Design review of a minibinder against Armatimonas heme exporter protein A

The target was heme exporter protein A from Armatimonas, and the sequence used may represent one domain of it. The site spanned helices, loops and a short stretch of strand, with aromatic and aliphatic side chains lying among charged ones.

Target sequence: METIRLELTGIEKRYGMRRVLRDFALVAEGGEVVAITGANGSGKSTVVKLVAGLLRASKGKIALTVGTVDESEPERRRQLCGYVSPDLTLYPELTARENLRFFCDVRGASPEGIAATLEWVGLGGREDDPIGQYSSGLRQRVKLALAALFEPPILLLDEAGLALDEKGVAVVESLVAQQKTRGGLTLIATNDSREAALAQRVIAL

Starting binder, a helical design of 71 residues: SKFKEMKEILKEYKEGKISEEELLEKIKKLLEEIFKKTNPKMYKFLEKIAKNPKAVESFLESPQFNFFVPD

Predicted complex (target, then binder):
Amino acid sequence: METIRLELTGIEKRYGMRRVLRDFALVAEGGEVVAITGANGSGKSTVVKLVAGLLRASKGKIALTVGTVDESEPERRRQLCGYVSPDLTLYPELTARENLRFFCDVRGASPEGIAATLEWVGLGGREDDPIGQYSSGLRQRVKLALAALFEPPILLLDEAGLALDEKGVAVVESLVAQQKTRGGLTLIATNDSREAALAQRVIAL
Amino acid sequence: SKFKEMKEILKEYKEGKISEEELLEKIKKLLEEIFKKTNPKMYKFLEKIAKNPKAVESFLESPQFNFFVPD
């Protein structure tokens, strides 16, 4: 894995008159697992979306370097992040395999790893059922598979353990461990102490 | 890419440069070029998107679509 450095400096984010983040800073490197904690509405998801390139800061800068290349533009960051969030929904009419294939097609990426990744998250034997028939926990595993599929430098987990049983939580833990081992960066937005315990550093908002 | 082209066509429609019929025809043609031969089940699903401008807009502006579209 190429070296990864993420740097947020002086970040402010406002929604109209409401200031959700004020003078927020973060420096993180590949191989780290960082948890972002805080009350609902404190800005946890906002930090993740800013890093993901889905929001622009009202003030401050977001810098991302991969190897020697400046990848700071939001459009570039989206392609370098795996993203699990309640906001990123899948298509319930499609199977797990079809959902992953669609996003491979959209990104122009190879579909070759789909079967192995679905097996890895514990969906072997169910890949061809429409995900509208899945429990919330099984649909979450499809999201985990999608985030893992592209082997992203940066993994962004926003309430990733939501609706998961012990086996599903173990998948999240394995995903984080694998990301760390390969030198990737992980940010975890969570209020769950078990998820926060996966992190080497905790940033309370 | 053809997905980026769809977004430009939607922009032209919103600016009043093309009609509703032109928008839907162009979007359907691009979806056909991407999916009809290689993934006909996906094409059949996405054909529903090309039924009206609001469906096209909702699809092309959704977080899940925009997160994955390359530059």
């Amino acid at each position: 894995m190429e070296t990864i450095r993420l740097e947020l400096t002086g970040i402010e984010k406002r929604y109209g008159m409401r200031r959700v983040l004020r003078d927020f800073a973060l420096v993180a490197e590949g191989g780290e697992v960082v948890a972002i904690t805080g009350a609902n509405g404190s800005g946890k998801s906002t930090v993740v979306k800013l890093v993901a390139g889905l929001l622009r800061a009202s003030k401050g800068k977001i810098a991302l370097t991969v190897g020697t290349v400046d990848e700071s533009e939001p459009e570039r960051r989206r392609q370098l992040c795996g993203y699990v969030s309640p906001d990123l929904t899948l298509y319930p009419e499609l199977t797990a395999r079809e959902n992953l294939r669609f996003f491979c097609d959209v990104r122009g990426a190879s579909p070759e790893g789909i079967a192995a990744t679905l097996e890895w998250v514990g969906l072997g034997g169910r890949e061809d059922d429409p995900i509208g028939q899945y429990s919330s926990g099984l649909r979450q595993r499809v999201k985990l598979a999608l985030a893992a599929l592209f082997e992203p430098p940066i993994l962004l987990l926003d309430e990733a353990g939501l609706a998961l049983d012990e086996k599903g939580v173990a998948v999240v833990e394995s995903l984080v461990a694998q990301q760390k081992t390969r030198g990737g960066l992980t940010l975890i937005a969570t209020n769950d102490s078990r998820e926060a315990a996966l992190a080497q550093r905790v940033i309370a908002l | 890419s053809k997905f980026k082209e769809m977004k430009e066509i939607l922009k032209e429609y919103k600016e009043g440069k093309i009609s509703e019929e032109e928008l839907l025809e162009k979007i359907k043609k691009l979806l056909e070029e991407i999916f009809k031969k290689t993934n006909p089940k996906m094409y059949k699903f996405l054909e529903k998107i090309a039924k009206n401008p609001k469906a096209v807009e909702s699809f092309l502006e959704s977080p899940q679509f925009n997160f994955f579209v390359p530059d």

All structures and outcomes here were computed, so each verdict reflects a modelled interface and not a laboratory measurement.

In the starting complex, binder F3, F35, M42, F45, L46 and F59, from the first four helices, covered the target surface around Y91, L94, F102 and V106. The fifth helix placed binder Q64, N66, F67 and F68 against a region that included target R78, L88, F103 and F150. A script chose the changes, and each step was made on and compared with the parent sequence, meaning the best design up to that point.

The first step, F59W in the fourth helix, was predicted to be deleterious. Binder F59 had rested against target Y91 and F102. The tryptophan kept the F102 contact and hydrogen-bonded to Y91, but contacts shifted along the third helix: binder K41 and M42 gained target L94 and Y91, respectively, while binder F45 lost L94 and binder L46 lost F102. The larger ring may have disturbed more packing than its hydrogen bond repaid.

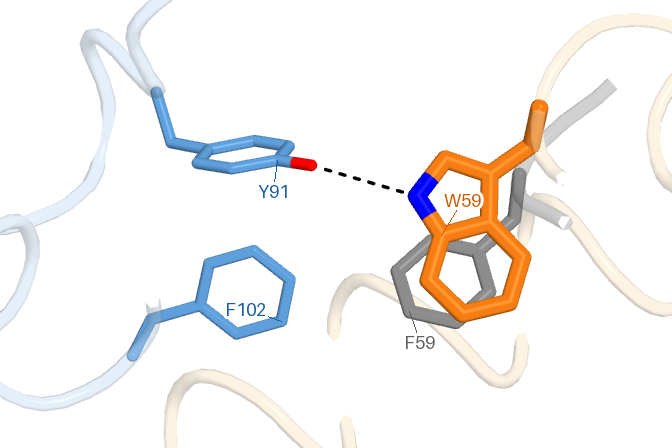
F59W beside target Y91 and F102, with the old side chain in gray, the new one in orange and target residues in blue. Throughout, dashed lines are the polar contacts of just the one model drawn; only those that persist from model to model count as bonds in the text.

F68K, in the fifth helix, gave a large predicted loss. Binder F68 had sat among target F103, L146, F150 and R107, and with lysine there the binder could no longer be placed reliably. A positive charge probably suited neither the hydrophobic side chains nor the neighbouring arginine.

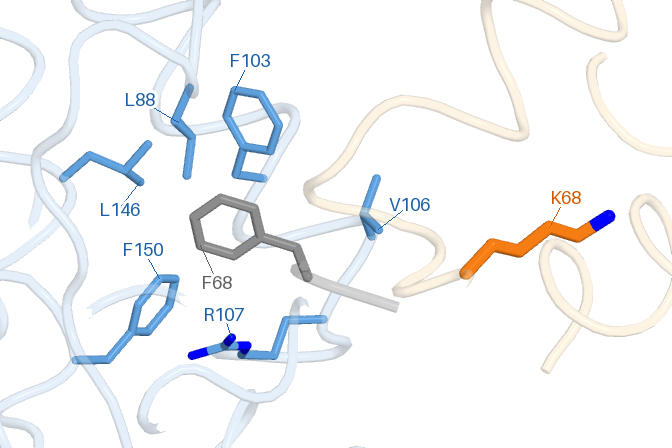
F68K laid onto the parent's pose, with target L88, F103, V106, R107, L146 and F150.

With F68T/V69S, the design was far less likely to bind, by the model. Binder V69, in the terminal loop, had only grazed target V106, whereas F68 had occupied a hydrophobic pocket. The variant had no dependable modelled position. Loss of the ring seemed the likelier cause, although the two changes were not tested separately.

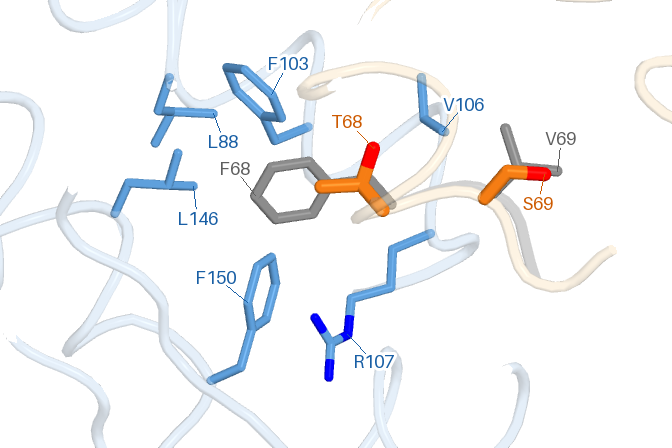
F68T/V69S with target L88, F103, V106, R107, L146 and F150.

Predicted affinity decreased with N66R, in the fifth helix. Binder N66 had hydrogen-bonded through its backbone to target R78. The arginine kept that bond and added one to the backbone of target L54, so the contacts did not explain the loss. Placing a positive charge near target R78 was one possible cost.

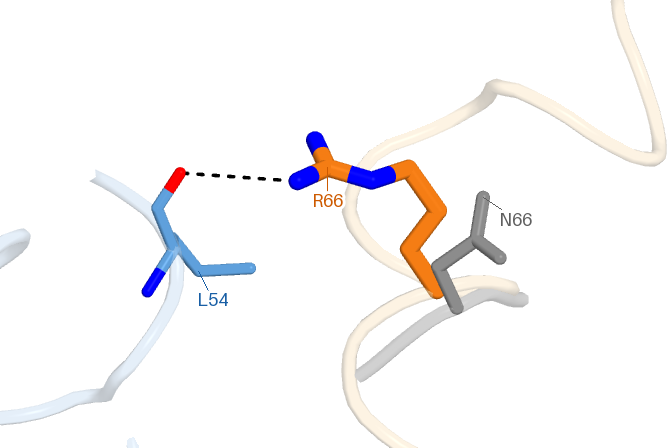
N66R beside target L54.

F68Q was predicted to be strongly deleterious. The contacts of binder F68 with target F103, R107, L146 and F150 gave way to an uncertain complex. Since glutamine is uncharged, the earlier lysine result was probably not a matter of charge alone, and both pointed to a need for nonpolar bulk.

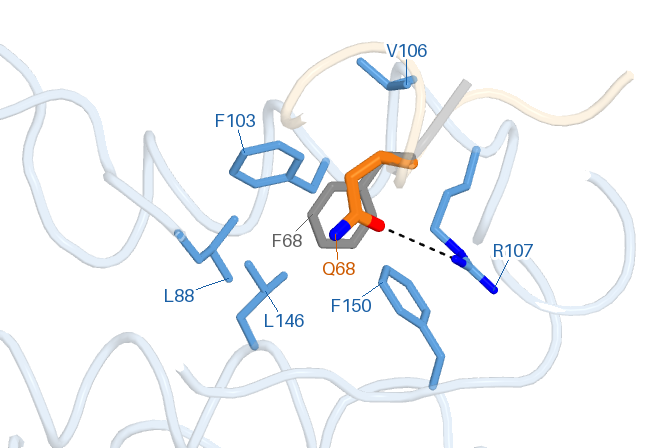
F68Q among target L88, F103, V106, R107, L146 and F150.

Changing adjacent rings in the fifth helix, F67R/F68N, brought a large predicted loss. Binder F67 had lain against target L54, R78, C81, Y83 and L88, next to the pocket used by F68. With both made polar, the model found no convincing arrangement. The share due to F67R could not be judged, because replacing F68 alone had already been so costly.

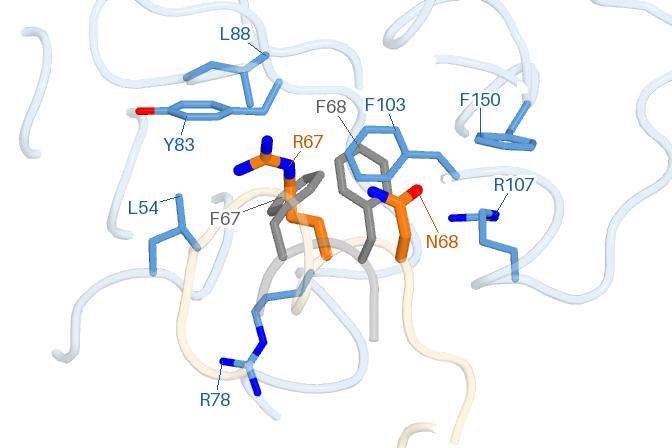
F67R/F68N with target L54, R78, Y83, L88, F103, R107 and F150.

F3L, in the first helix, left the design less likely to bind, by the model. The leucine touched target V106 as the phenylalanine had, but binder L46 lost its contact with target F102. The larger ring may have helped support the neighbouring packing in a way that leucine could not.

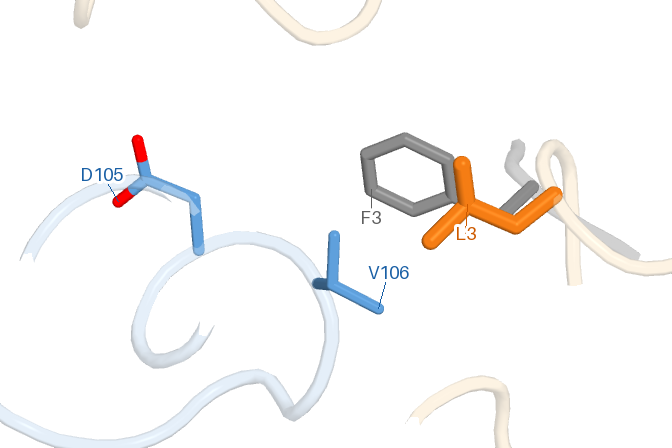
F3L near target D105 and V106.

Q64E, in the fifth helix, produced a predicted loss. Binder Q64 had lain against target L88, T89 and F103 and hydrogen-bonded to T89. Glutamate retained a hydrogen bond and the L88 and F103 contacts, but no longer fitted closely against T89. As the two side chains are nearly the same shape, the likely cost was holding a charge against a largely nonpolar surface. The starting design remained the parent sequence.

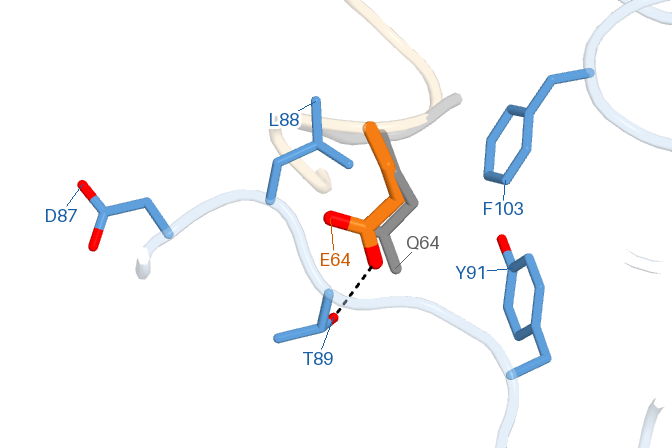
Q64E with target D87, L88, T89, Y91 and F103.

Predicted affinity increased with P70K, in the terminal loop. Binder P70 had made only glancing contact with target Q79 and V106, while the lysine lay along target R107. Replacing proline also frees a backbone NH and loosens the chain, which may have let the tail settle against the target. That seemed more plausible than a charge effect, since lysine and arginine are both positive. P70K entered the parent sequence.

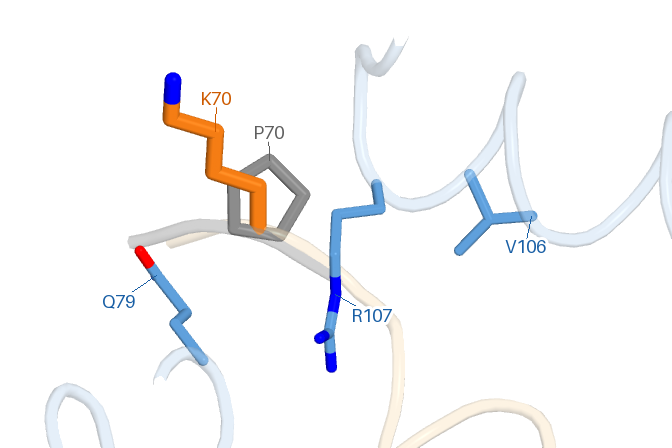
P70K near target Q79, V106 and R107.

K41R, in the third helix, was predicted to be neutral. Arginine preserved the lysine's salt bridge with target E98 and added a hydrogen bond to the backbone of target E93. Nearby, binder M42 gained target Y91, while binder F45 and L46 lost target L94 and F102, respectively. These gains and losses may have cancelled, and the parent sequence stayed as it was.

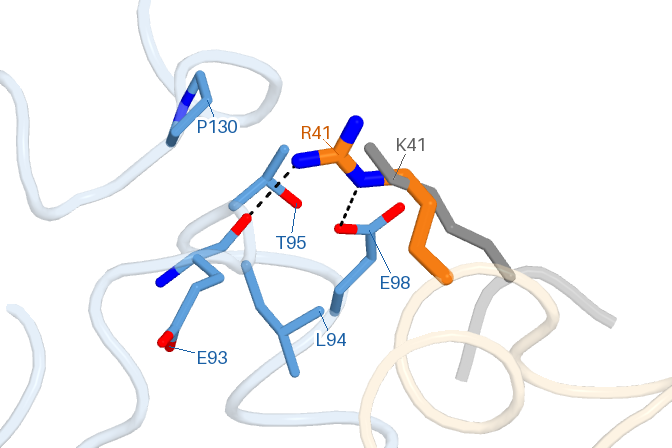
K41R with target E93, L94, T95, E98 and P130.

F67E made the design far less likely to bind, by the model. In the parent sequence, binder F67 touched target L54, R78, C81, Y83 and L88, and its backbone hydrogen-bonded to target R107. The glutamate variant could not be positioned with confidence. This single change showed that F67 mattered in its own right, presumably because its mostly hydrophobic surroundings suited a ring better than a carboxylate, even with R78 nearby.

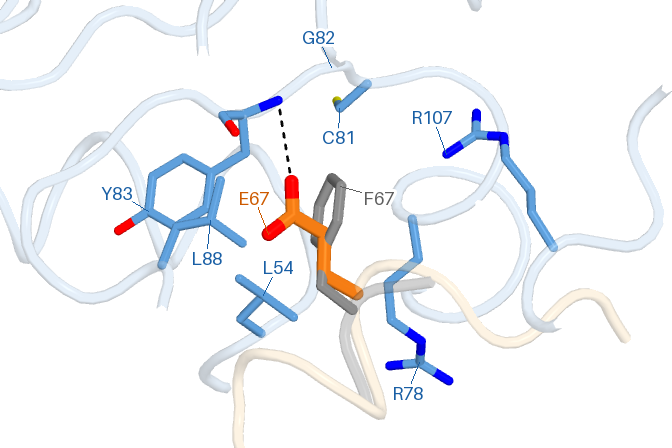
F67E among target L54, R78, C81, G82, Y83, L88 and R107.

For F3E/F35R, in the first and second helices, predicted affinity decreased sharply. Binder F3 had covered target V106, and binder F35 had met target F102 and D105. No reliable complex emerged, although arginine might in principle have paired with D105. The charges could have disrupted the interface or the binder's own helical packing, and neither change could be blamed individually.

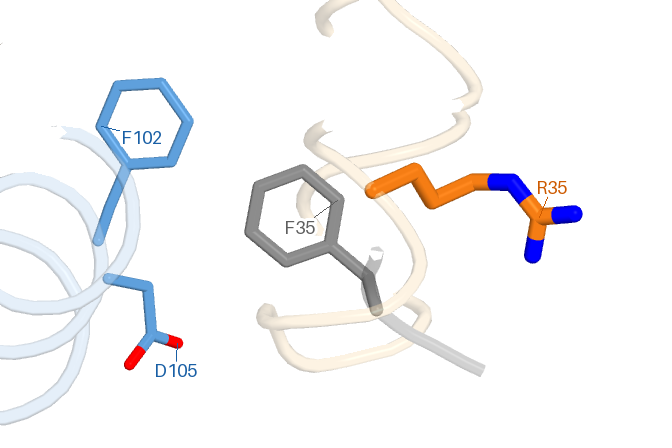
The F35R change of F3E/F35R, with target F102 and D105.

F65I, in the fifth helix, left predicted affinity about the same. Binder F65 had touched target V106, and isoleucine met target F102 instead. Binder F68 also lost target L88, and binder V69 lost target V106. The position appeared to tolerate another hydrophobic shape, but the change was not kept.

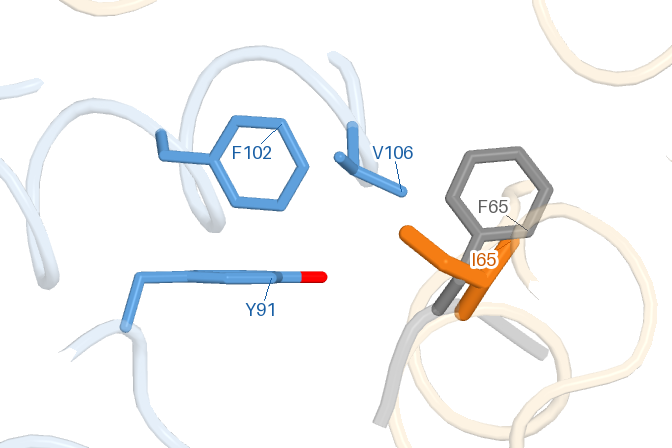
F65I with target Y91, F102 and V106.

F65L/F68D was predicted to be severely deleterious. Binder F65 had contacted target V106, and binder F68 had sat among target L88, F103, R107, L146 and F150. The variant's placement was too uncertain to assign new contacts. Given the tolerance of F65I and the losses with every other replacement of F68, the aspartate was the probable cause, though it was not tested alone.

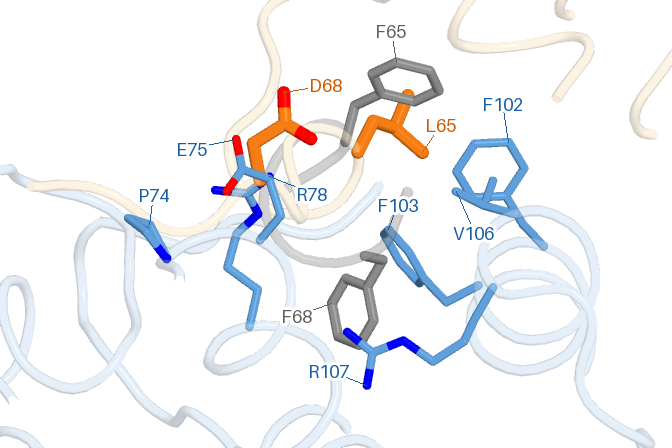
F65L/F68D laid onto the parent's pose, with target P74, E75, R78, F102, F103, V106 and R107.

K41R/M42I, in the third helix, gave a predicted gain. Binder R41 again kept the salt bridge to target E98 and reached the backbone of target E93. Binder M42 had touched target L94 and F102, whereas isoleucine met E98, R101 and F102, and binder N39 also gained target R101. Because K41R alone had been neutral on the same parent, the gain pointed to M42I, either by itself or together with the arginine. The stiffer, branched side chain may have seated this helix better. Both changes were carried forward.

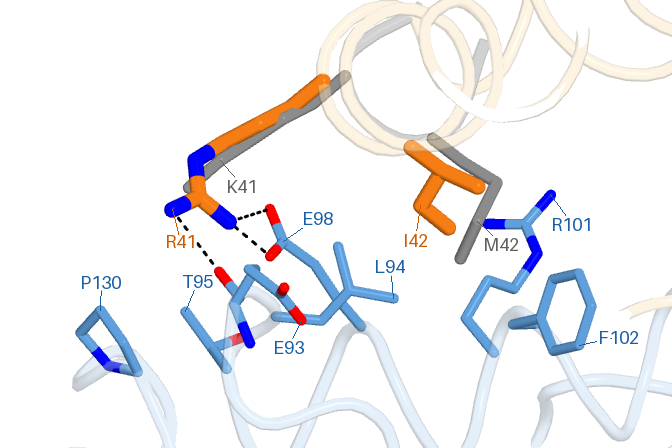
K41R/M42I with target E93, L94, T95, E98, R101, F102 and P130.

F35Y, in the second helix, was predicted to be beneficial. Tyrosine kept the ring's contacts with target F102 and D105 and added a hydrogen bond to D105. Binder F3 gained target F102, while binder I42 lost it, and both N39 and I42 of the binder lost target R101. A ring tipped with a hydroxyl plausibly suited this boundary between an aromatic and an acidic residue, and the R101 contacts appeared dispensable. F35Y joined the parent sequence.

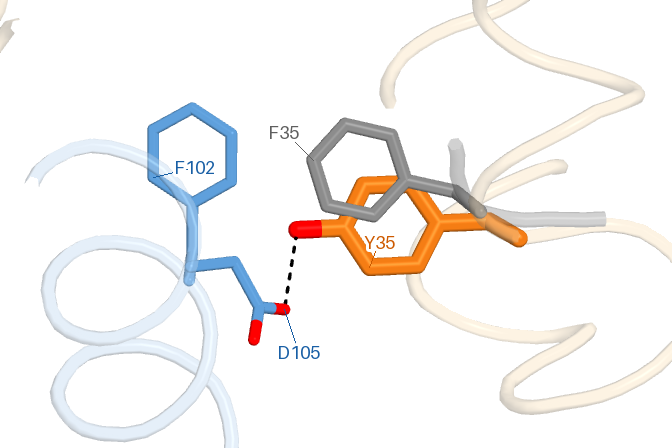
F35Y beside target F102 and D105.

E21K/N52D, in the second helix and a loop, made no appreciable difference to predicted binding. Neither binder position had a consistent contact with the target before or after, which probably explained why the altered charges mattered so little. The pair was not retained.

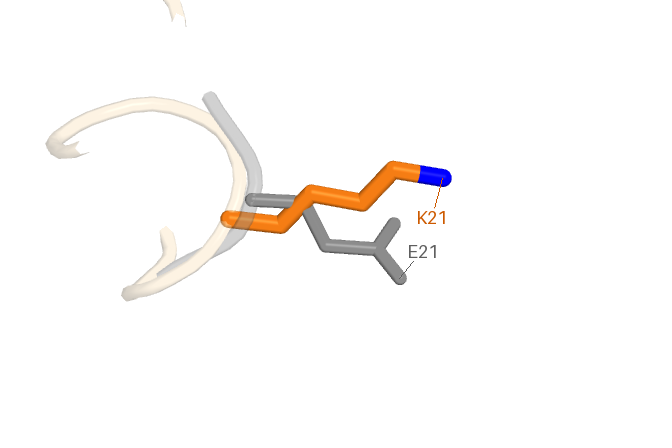
The E21K change of E21K/N52D, with no target residue close enough to be drawn.

V69L/D71N, in the terminal loop, was predicted to be neutral. Leucine touched target V106 as valine had, and binder F65 gained target F102. Binder D71 had formed a salt bridge with target R78 while lying close to the like charge of target E75. Asparagine stayed against E75 but removed both the attraction and the repulsion, which may have offset each other. The parent sequence was unchanged.

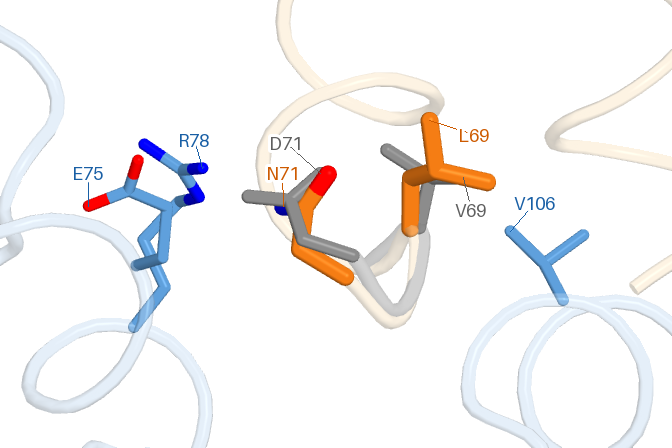
V69L/D71N with target E75, R78 and V106.

The best design overall carried F35Y/K41R/M42I/P70K and was, by the model, far more likely to bind than the starting design. Its interface was predicted with confidence.

Final sequence: SKFKEMKEILKEYKEGKISEEELLEKIKKLLEEIYKKTNPRIYKFLEKIAKNPKAVESFLESPQFNFFVKD

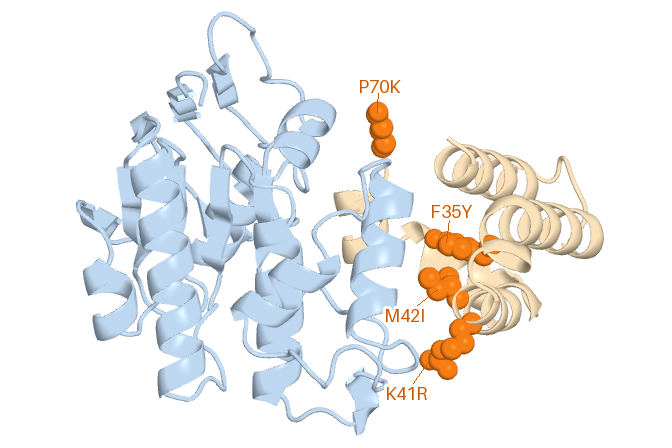
The whole final complex, with the target in pale blue, the binder in pale orange and the side chains that differ from the start as orange spheres.

Above all, the predictions favored keeping the phenylalanines at binder positions 67 and 68. In the final complex, F67 lay against target L54, R78, C81 and Y83, and F68 sat among target L88, F103, V106, R107, L146 and F150. Every variant with a polar or charged residue at either position suffered a large predicted loss, and other hydrophobic residues were not tried there. Beside them, the model preferred neutral glutamine to glutamate at binder position 64, hydrogen-bonded to target T89, and asparagine to arginine at 66.

Across target Y91, F102 and V106, the predictions favored rings of fitting size: phenylalanine over leucine at binder position 3, phenylalanine over tryptophan at 59, and tyrosine at 35, where it could bond to target D105. Binder F45 and L46 contributed to this surface but were never varied. Binder R41 and I42 were favored as a pair against target E98. So was lysine over proline at binder position 70, where it lay along target R107 and made a backbone-to-backbone hydrogen bond with target V106.

Binder positions 65 and 69 appeared to accept similar hydrophobic residues, and changing charges away from the interface brought no predicted benefit. The changes to avoid, by the model, were polar residues at 67 or 68, charges at 3 and 35 together, and substitutions that won a hydrogen bond at the expense of the surrounding hydrophobic fit, as F59W appeared to do.